Fitting a minibinder to the helix and strand of a DUF2493 domain

A strand edge offers backbone hydrogen bonds, while a greasy helix face offers nonpolar surface to bury. This site, on a DUF2493 domain-containing protein from Bacillota, has both, with charged residues along the rim. The chemical problem was to cover them together using a 71-residue minibinder.

The target sequence: MQVVIVGSRDSRELTVDDLIQMIPLNCTRLISGGAEGVDQLARQAAETLGIPLTEYLPDYETYGRRAPLVRNSQIIAEADLVLAFWDMSSHGTAHTITECIRRRIPVKVIDLKQLHS

The starting binder: MTKEELEEYLKKGILGIIIIDEISEEIRKAQDEIFKVDENGDYDPKKLPKKLKKLFKLFKKFLEEKIKELQ

Here is the predicted structure of the unmutated complex.
Amino acid sequence: MQVVIVGSRDSRELTVDDLIQMIPLNCTRLISGGAEGVDQLARQAAETLGIPLTEYLPDYETYGRRAPLVRNSQIIAEADLVLAFWDMSSHGTAHTITECIRRRIPVKVIDLKQLHS
Amino acid sequence: MTKEELEEYLKKGILGIIIIDEISEEIRKAQDEIFKVDENGDYDPKKLPKKLKKLFKLFKKFLEEKIKELQ
């Protein structure tokens, strides 16, 4: 199955090991936005698990300031499952979660504030 | 998804997978609120996080009731 990783920029509480534990055992490919934070952890997780990673960078030339939102809306269409690491306030991650719900794409939302409570 | 997986997600504060089938009227209304767009076709970014939190609280309660039914 293909798993999309999205998340808030402030992910300092999340470790690579935490992320790996949430990835299904039948995952054959990780997909991310290639940014900092959660996307960096996705790269490290793919390396540790020995599975392919596909990164989709924002197209700022075409979409300007909307590029990250457009990119996230595009990559969730490729997902069998989305793992959304949300700090409960980020608008970008909230928008992506909402698109998953509207388009009926399976999403697990992880509350970054409760991860190590 | 299995009962054990649902219980683990609820215990850890993971907000869970959205189930598309039958849902309560409260959940349906909460979903309708998060889908509302402004005149530019954008979700309201200032209110969207609060609306999404409300939806997830209702969905968690719904899942807890479904887990009881599986017992």

All structures and binding effects described here came from computation, and none was measured. At the start, the binder's strand paired with target Val109, while its second and third helices covered target Trp86, Ala94, Ile97, Thr98 and Ile101. Each design added substitutions to the baseline, the best binder up to that point.

I18N/I20E was predicted to boost binding and became the baseline. In the binder loop after the strand, Ile18 had lacked a steady partner, whereas Asn18 hydrogen-bonded to the backbone of target Ile105. Glu20, like the isoleucine before it, only grazed target Arg104. The new bond was a plausible source of the gain, though neither substitution was tested alone.

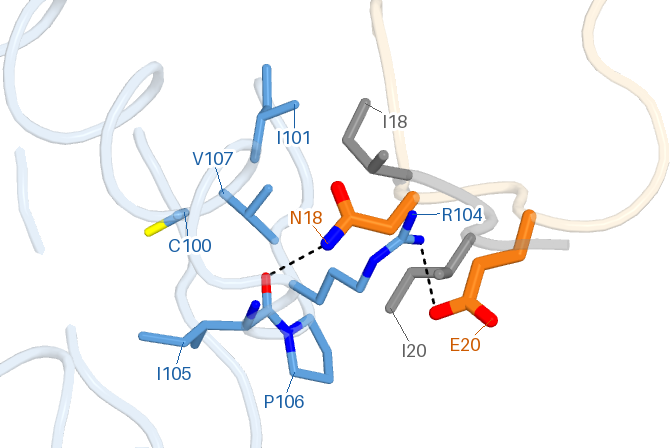
I18N/I20E near target Arg104, Ile105 and Pro106, with old side chains gray, new ones orange and target residues blue. Throughout, dashed lines are the polar contacts of just the one model drawn; the text follows the consensus of the predictions, so the two can differ.

With L48Y/L55A, computed binding went down sharply, and no reliable pose emerged. Leu48, in the binder's third helix, had rested against target Ala94, His95 and Thr98, while Leu55 had only brushed target Ile101. Tyrosine may have been too bulky, or alanine may have weakened the binder's core.

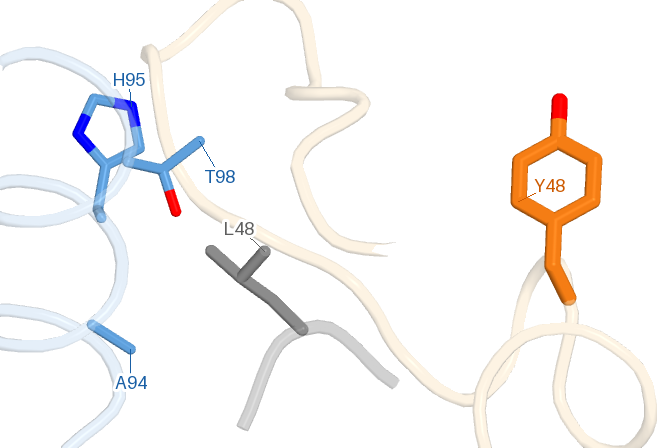
L48Y laid onto the earlier pose, beside target Ala94, His95 and Thr98.

F56M scored above the baseline and was kept. In the third helix, Phe56 had touched target Trp86, Ile97 and Val109; methionine exchanged Ile97 for Met88. Its flexible chain perhaps let the binder settle differently, since the first helix gained contacts with target Gln114 and Leu115, although a few along the target helix disappeared.

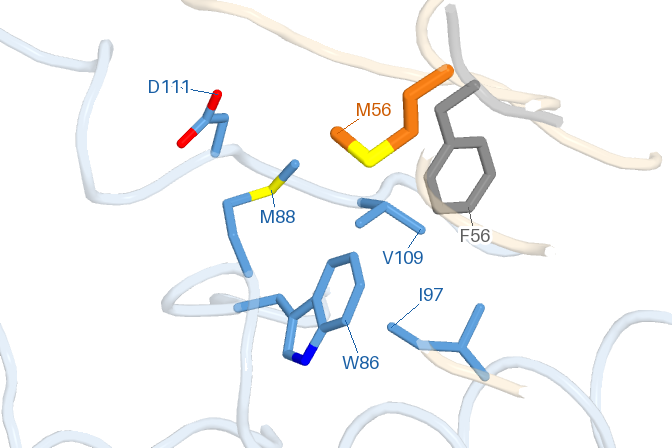
F56M among target Trp86, Met88, Ile97 and Val109.

L15W/K60Q was predicted to bind more weakly. Trp15 reached target Ile101 and still touched Val109, but lost the backbone bond that Leu15 had made to Val109. Gln60 gave up a faint contact with target Gln114. The pose shifted and binder Gly13 unpaired from target Asp111, suggesting that the large ring disturbed the strand.

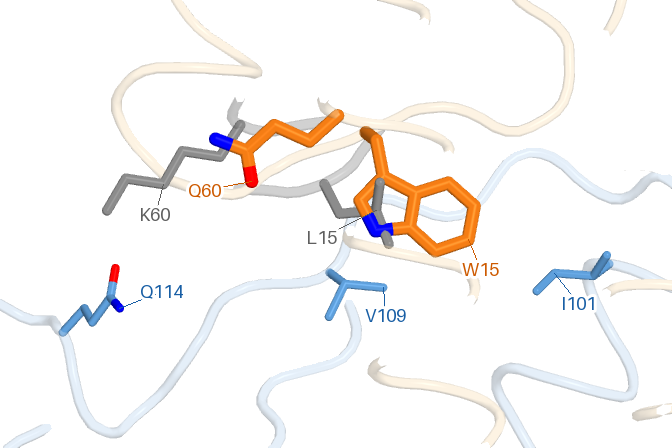
L15W/K60Q with target Ile101, Val109 and Gln114.

Q31N diminished predicted binding. The shorter amide in the binder's second helix still lay against target Ile101, but binder Leu48 lost touch with target Ala94. These small changes left the result largely unexplained.

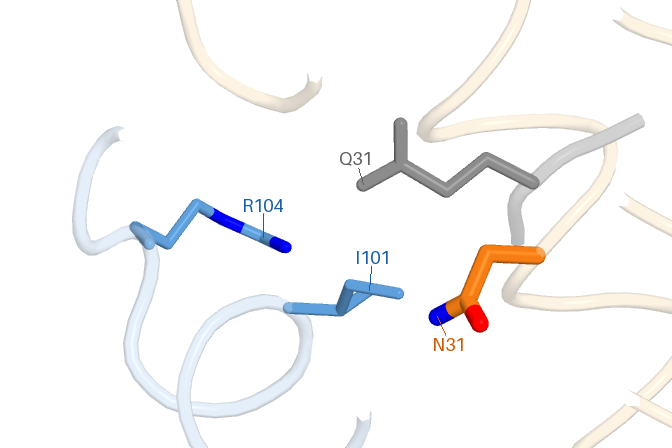
Q31N beside target Ile101 and Arg104.

K11G/F35P was predicted to be severely damaging, and its placement was uncertain. Binder Lys11 had scarcely reached target Gln114, while Phe35 had covered target Thr98 and Ile101. Glycine and proline both tend to destabilize helices, so the fold may have suffered along with the packing.

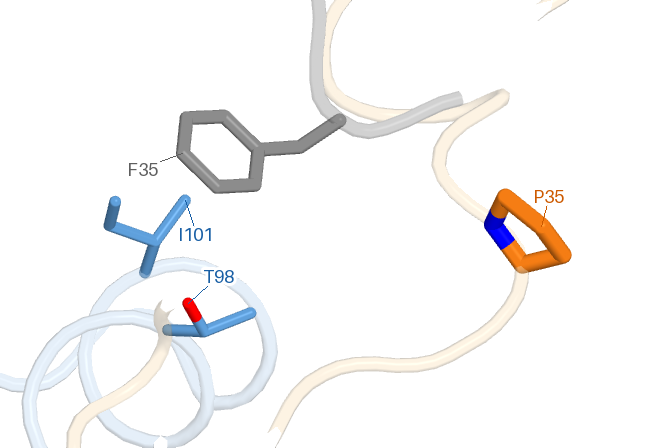
F35P laid onto the earlier pose, near target Thr98 and Ile101.

I17V/M56F scored below the baseline. In a shifted pose, binder Val17 lost isoleucine's contacts with target Ile101 and Val107, including the backbone bond to Val107, and the restored Phe56 found no steady partner. The reversal was consistent with methionine's earlier advantage, though the shorter strand residue could also have contributed.

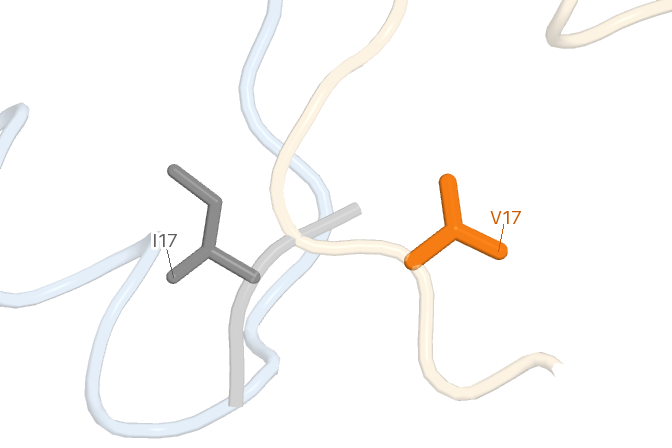
I17V with the old binder laid onto the new pose, and no target residue close enough to draw.

Computed binding fell steeply with K46H/L52E, which yielded no trustworthy pose. Binder Lys46 had been peripheral, near target His91, but Leu52 had nestled among target Trp86, Ala94 and Ile97. Putting a carboxylate into that oily patch was the likelier problem, because burying charge is costly.

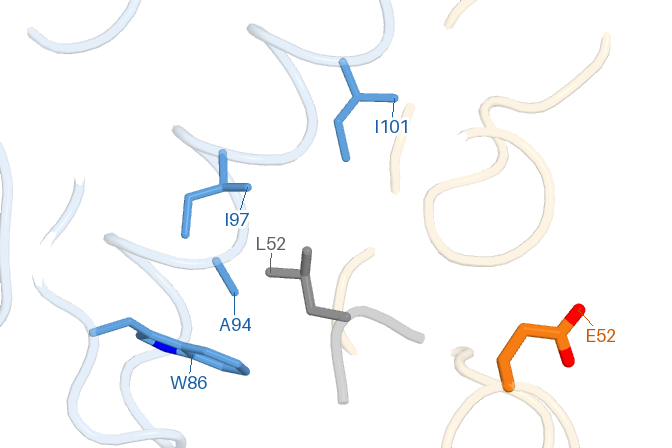
L52E laid onto the earlier pose, among target Trp86, Ala94, Ile97 and Ile101.

F35Y alone scored far below the baseline and left the pose unresolved. Tyrosine added only a hydroxyl to the binder ring that had covered target Thr98 and Ile101. Presumably that group lacked either room or a hydrogen-bonding partner.

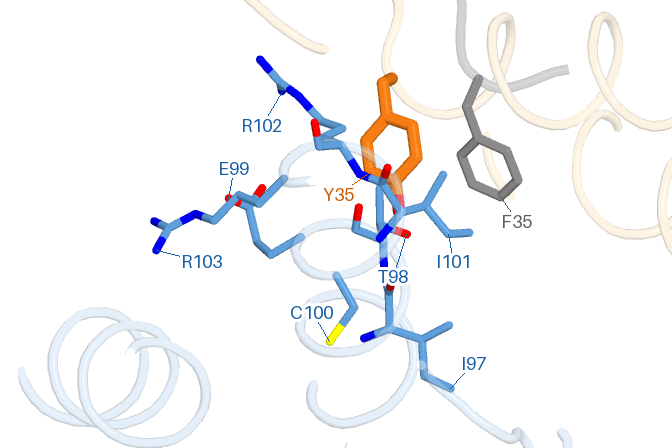
F35Y laid onto the earlier pose, by target Thr98, Ile101 and Arg102.

G16S/Y43K was predicted to diminish binding. Ser16, on the binder's strand, barely reached target Val107 and Lys108. The loop residue Tyr43 had leaned on target Thr98 and Arg102 and hydrogen-bonded to Glu99, and lysine preserved none of this. Losing a ring that offered both packing and a polar tip probably mattered.

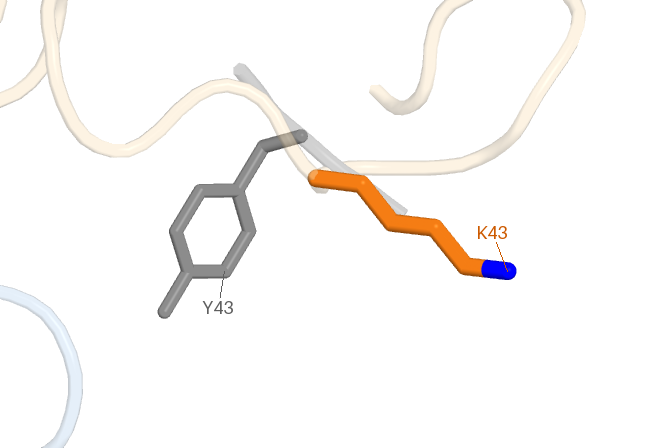
Y43K with the old binder laid onto the new pose, and no target residue near enough to draw.

For G16R/N18Q, computed binding went down. Binder Arg16 skimmed target Val107 much as glycine had. Asn18 had been bonding to the backbone of target Cys100 and Ile105, but Gln18 merely touched target Pro106. The extra methylene may have carried the amide past its partners.

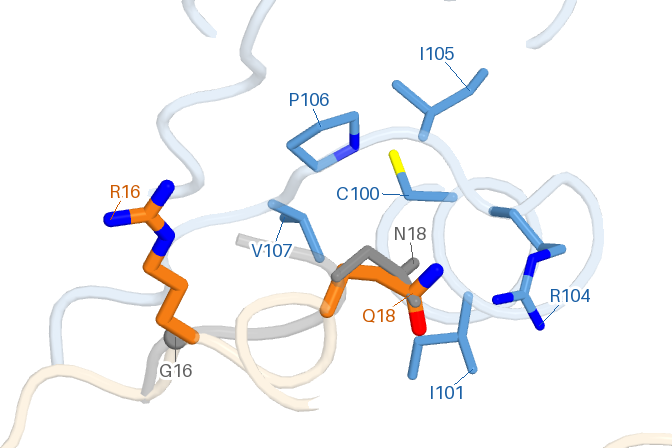
G16R/N18Q near target Cys100, Ile105, Pro106 and Val107.

L15M/G16F was predicted to bind much more tightly and became the baseline. Met15 retained leucine's packing and backbone bond with target Val109, and Phe16 only brushed target Val107 and Lys108. Elsewhere, binder Ile14 met target Ile110, Asn18 added a bond to the backbone of target Ile101, and Arg28 reached target Arg104. The local contacts hardly explained so large a gain. Replacing glycine may have steadied the strand, but the two substitutions could not be credited separately.

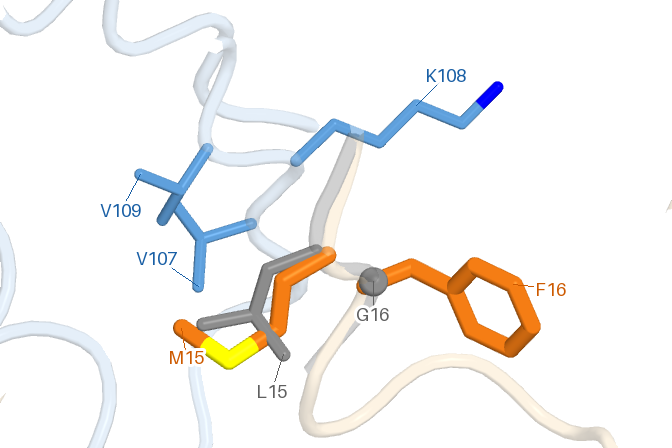
L15M/G16F along target Val107, Lys108 and Val109.

M15F/I17L scored below this new baseline. Both binder residues kept their backbone bonds, and Leu17 added packing against target Ile101 and Val107. However, Phe15 stopped packing against target Val109, and binder Asn18 lost its bond to Ile101, perhaps reflecting a less comfortably seated strand.

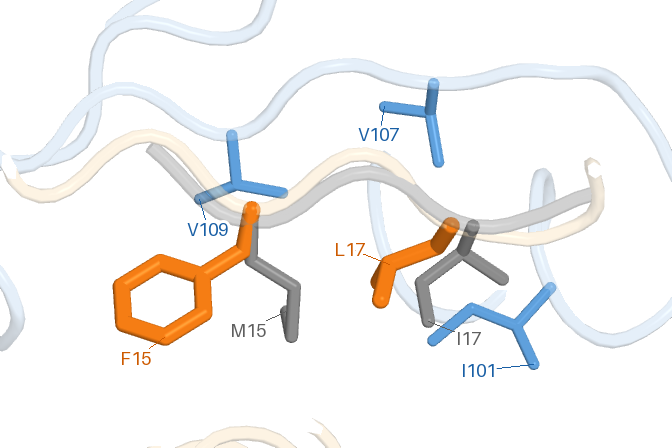
M15F/I17L with target Ile101, Val107 and Val109.

I17L/V37F was predicted to diminish binding greatly. Binder Leu17 lost the backbone bond to target Val107, and Phe37, in a loop that had grazed target Arg102, made no lasting contact. The first helix also lost its bonds to target Gln114. Because leucine had preserved strand pairing in the previous design, the combination may have been at fault.

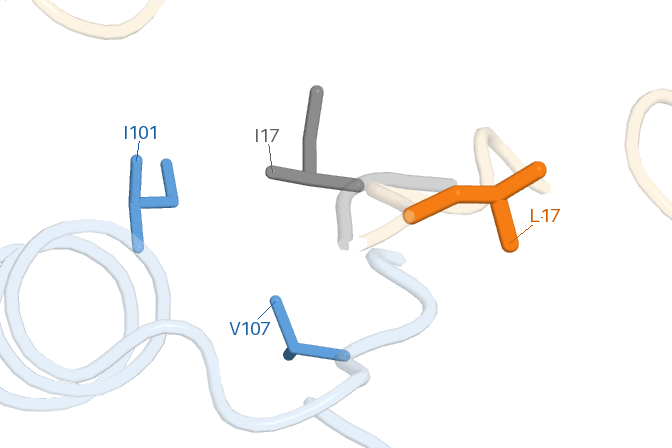
I17L near target Ile101 and Val107.

On its own, M15F was predicted to bind more weakly. Phenylalanine kept both kinds of contact with target Val109, yet binder Ile14 lost target Ile110 and Asn18 again lost its bond to target Ile101. The rigid ring seemed to be accommodated at its neighbors' expense.

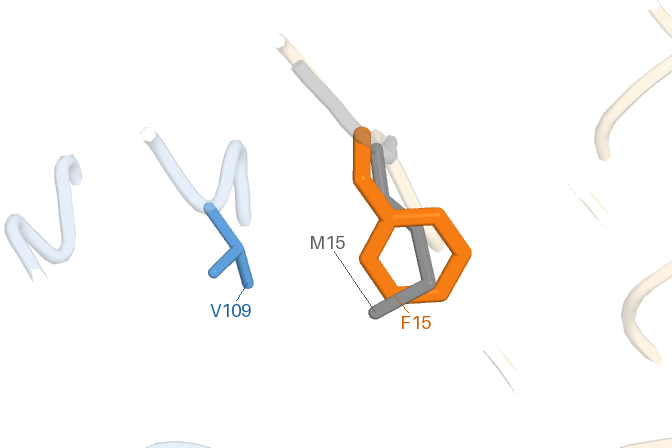
M15F beside target Val109.

M15F/V37F also scored below the baseline. Binder Phe15 held on to target Val109, and Phe37 now spread across target Thr98, Ile101 and Arg102. The losses at binder Ile14 and Asn18 recurred, and Tyr9 lost its bond to target Lys108. The added packing evidently did not compensate.

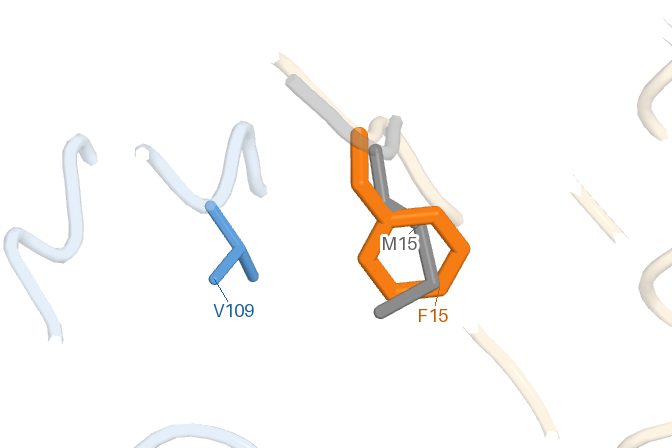
M15F, from the M15F/V37F design, beside target Val109.

K11T/K53W was predicted to be damaging. Binder Lys53 had lain along target Trp86 and Met88 while hydrogen-bonding to the Met88 backbone; tryptophan kept only the Met88 packing. The pose shifted, and the backbone bond at binder position 11 moved from target Gln114 to Lys108. Lysine's long stem and polar tip may have suited this rim better than a ring.

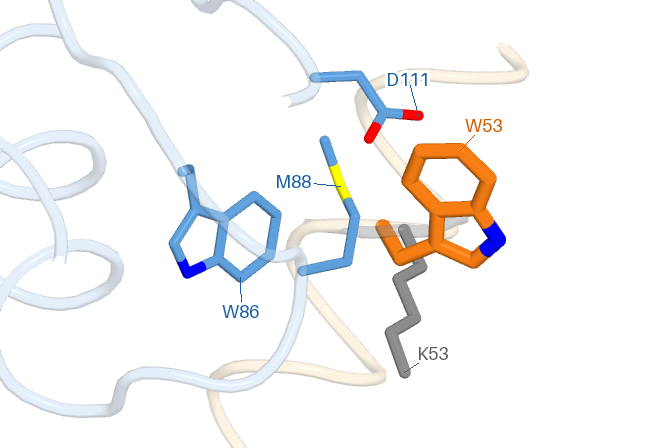
K11T/K53W's tryptophan position near target Trp86, Met88 and Asp111.

The best design overall carried L15M/G16F/I18N/I20E/F56M. It scored far above the start, with a confidently predicted interface.

Its sequence: MTKEELEEYLKKGIMFINIEDEISEEIRKAQDEIFKVDENGDYDPKKLPKKLKKLMKLFKKFLEEKIKELQ

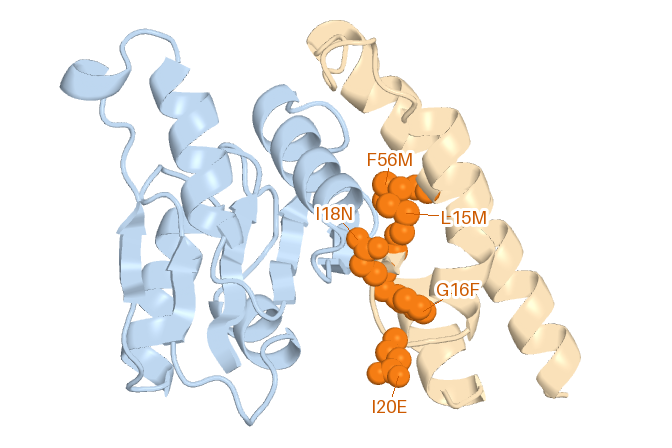
The whole final complex, with the target pale blue, the binder pale orange and side chains that differ from the start as orange spheres.

Against this target, the predictions favor a binder strand paired through Gly13, Met15 and Ile17 with target Asp111, Val109 and Val107. They prefer flexible methionine to an aromatic ring at binder positions 15 and 56, with Phe16 accompanying Met15, and the short amide of Asn18 to reach the target backbone around Ile105. Over the target helix and Trp86, they favor nonpolar Phe35, Leu48 and Leu52 on the binder, edged by Gln31, Tyr43 and Lys53, which combine packing with polar ends. They argue against a hydroxyl on Phe35 and, less directly because those substitutions came in pairs, against charge at 52, extra bulk at 48 and helix-breaking residues.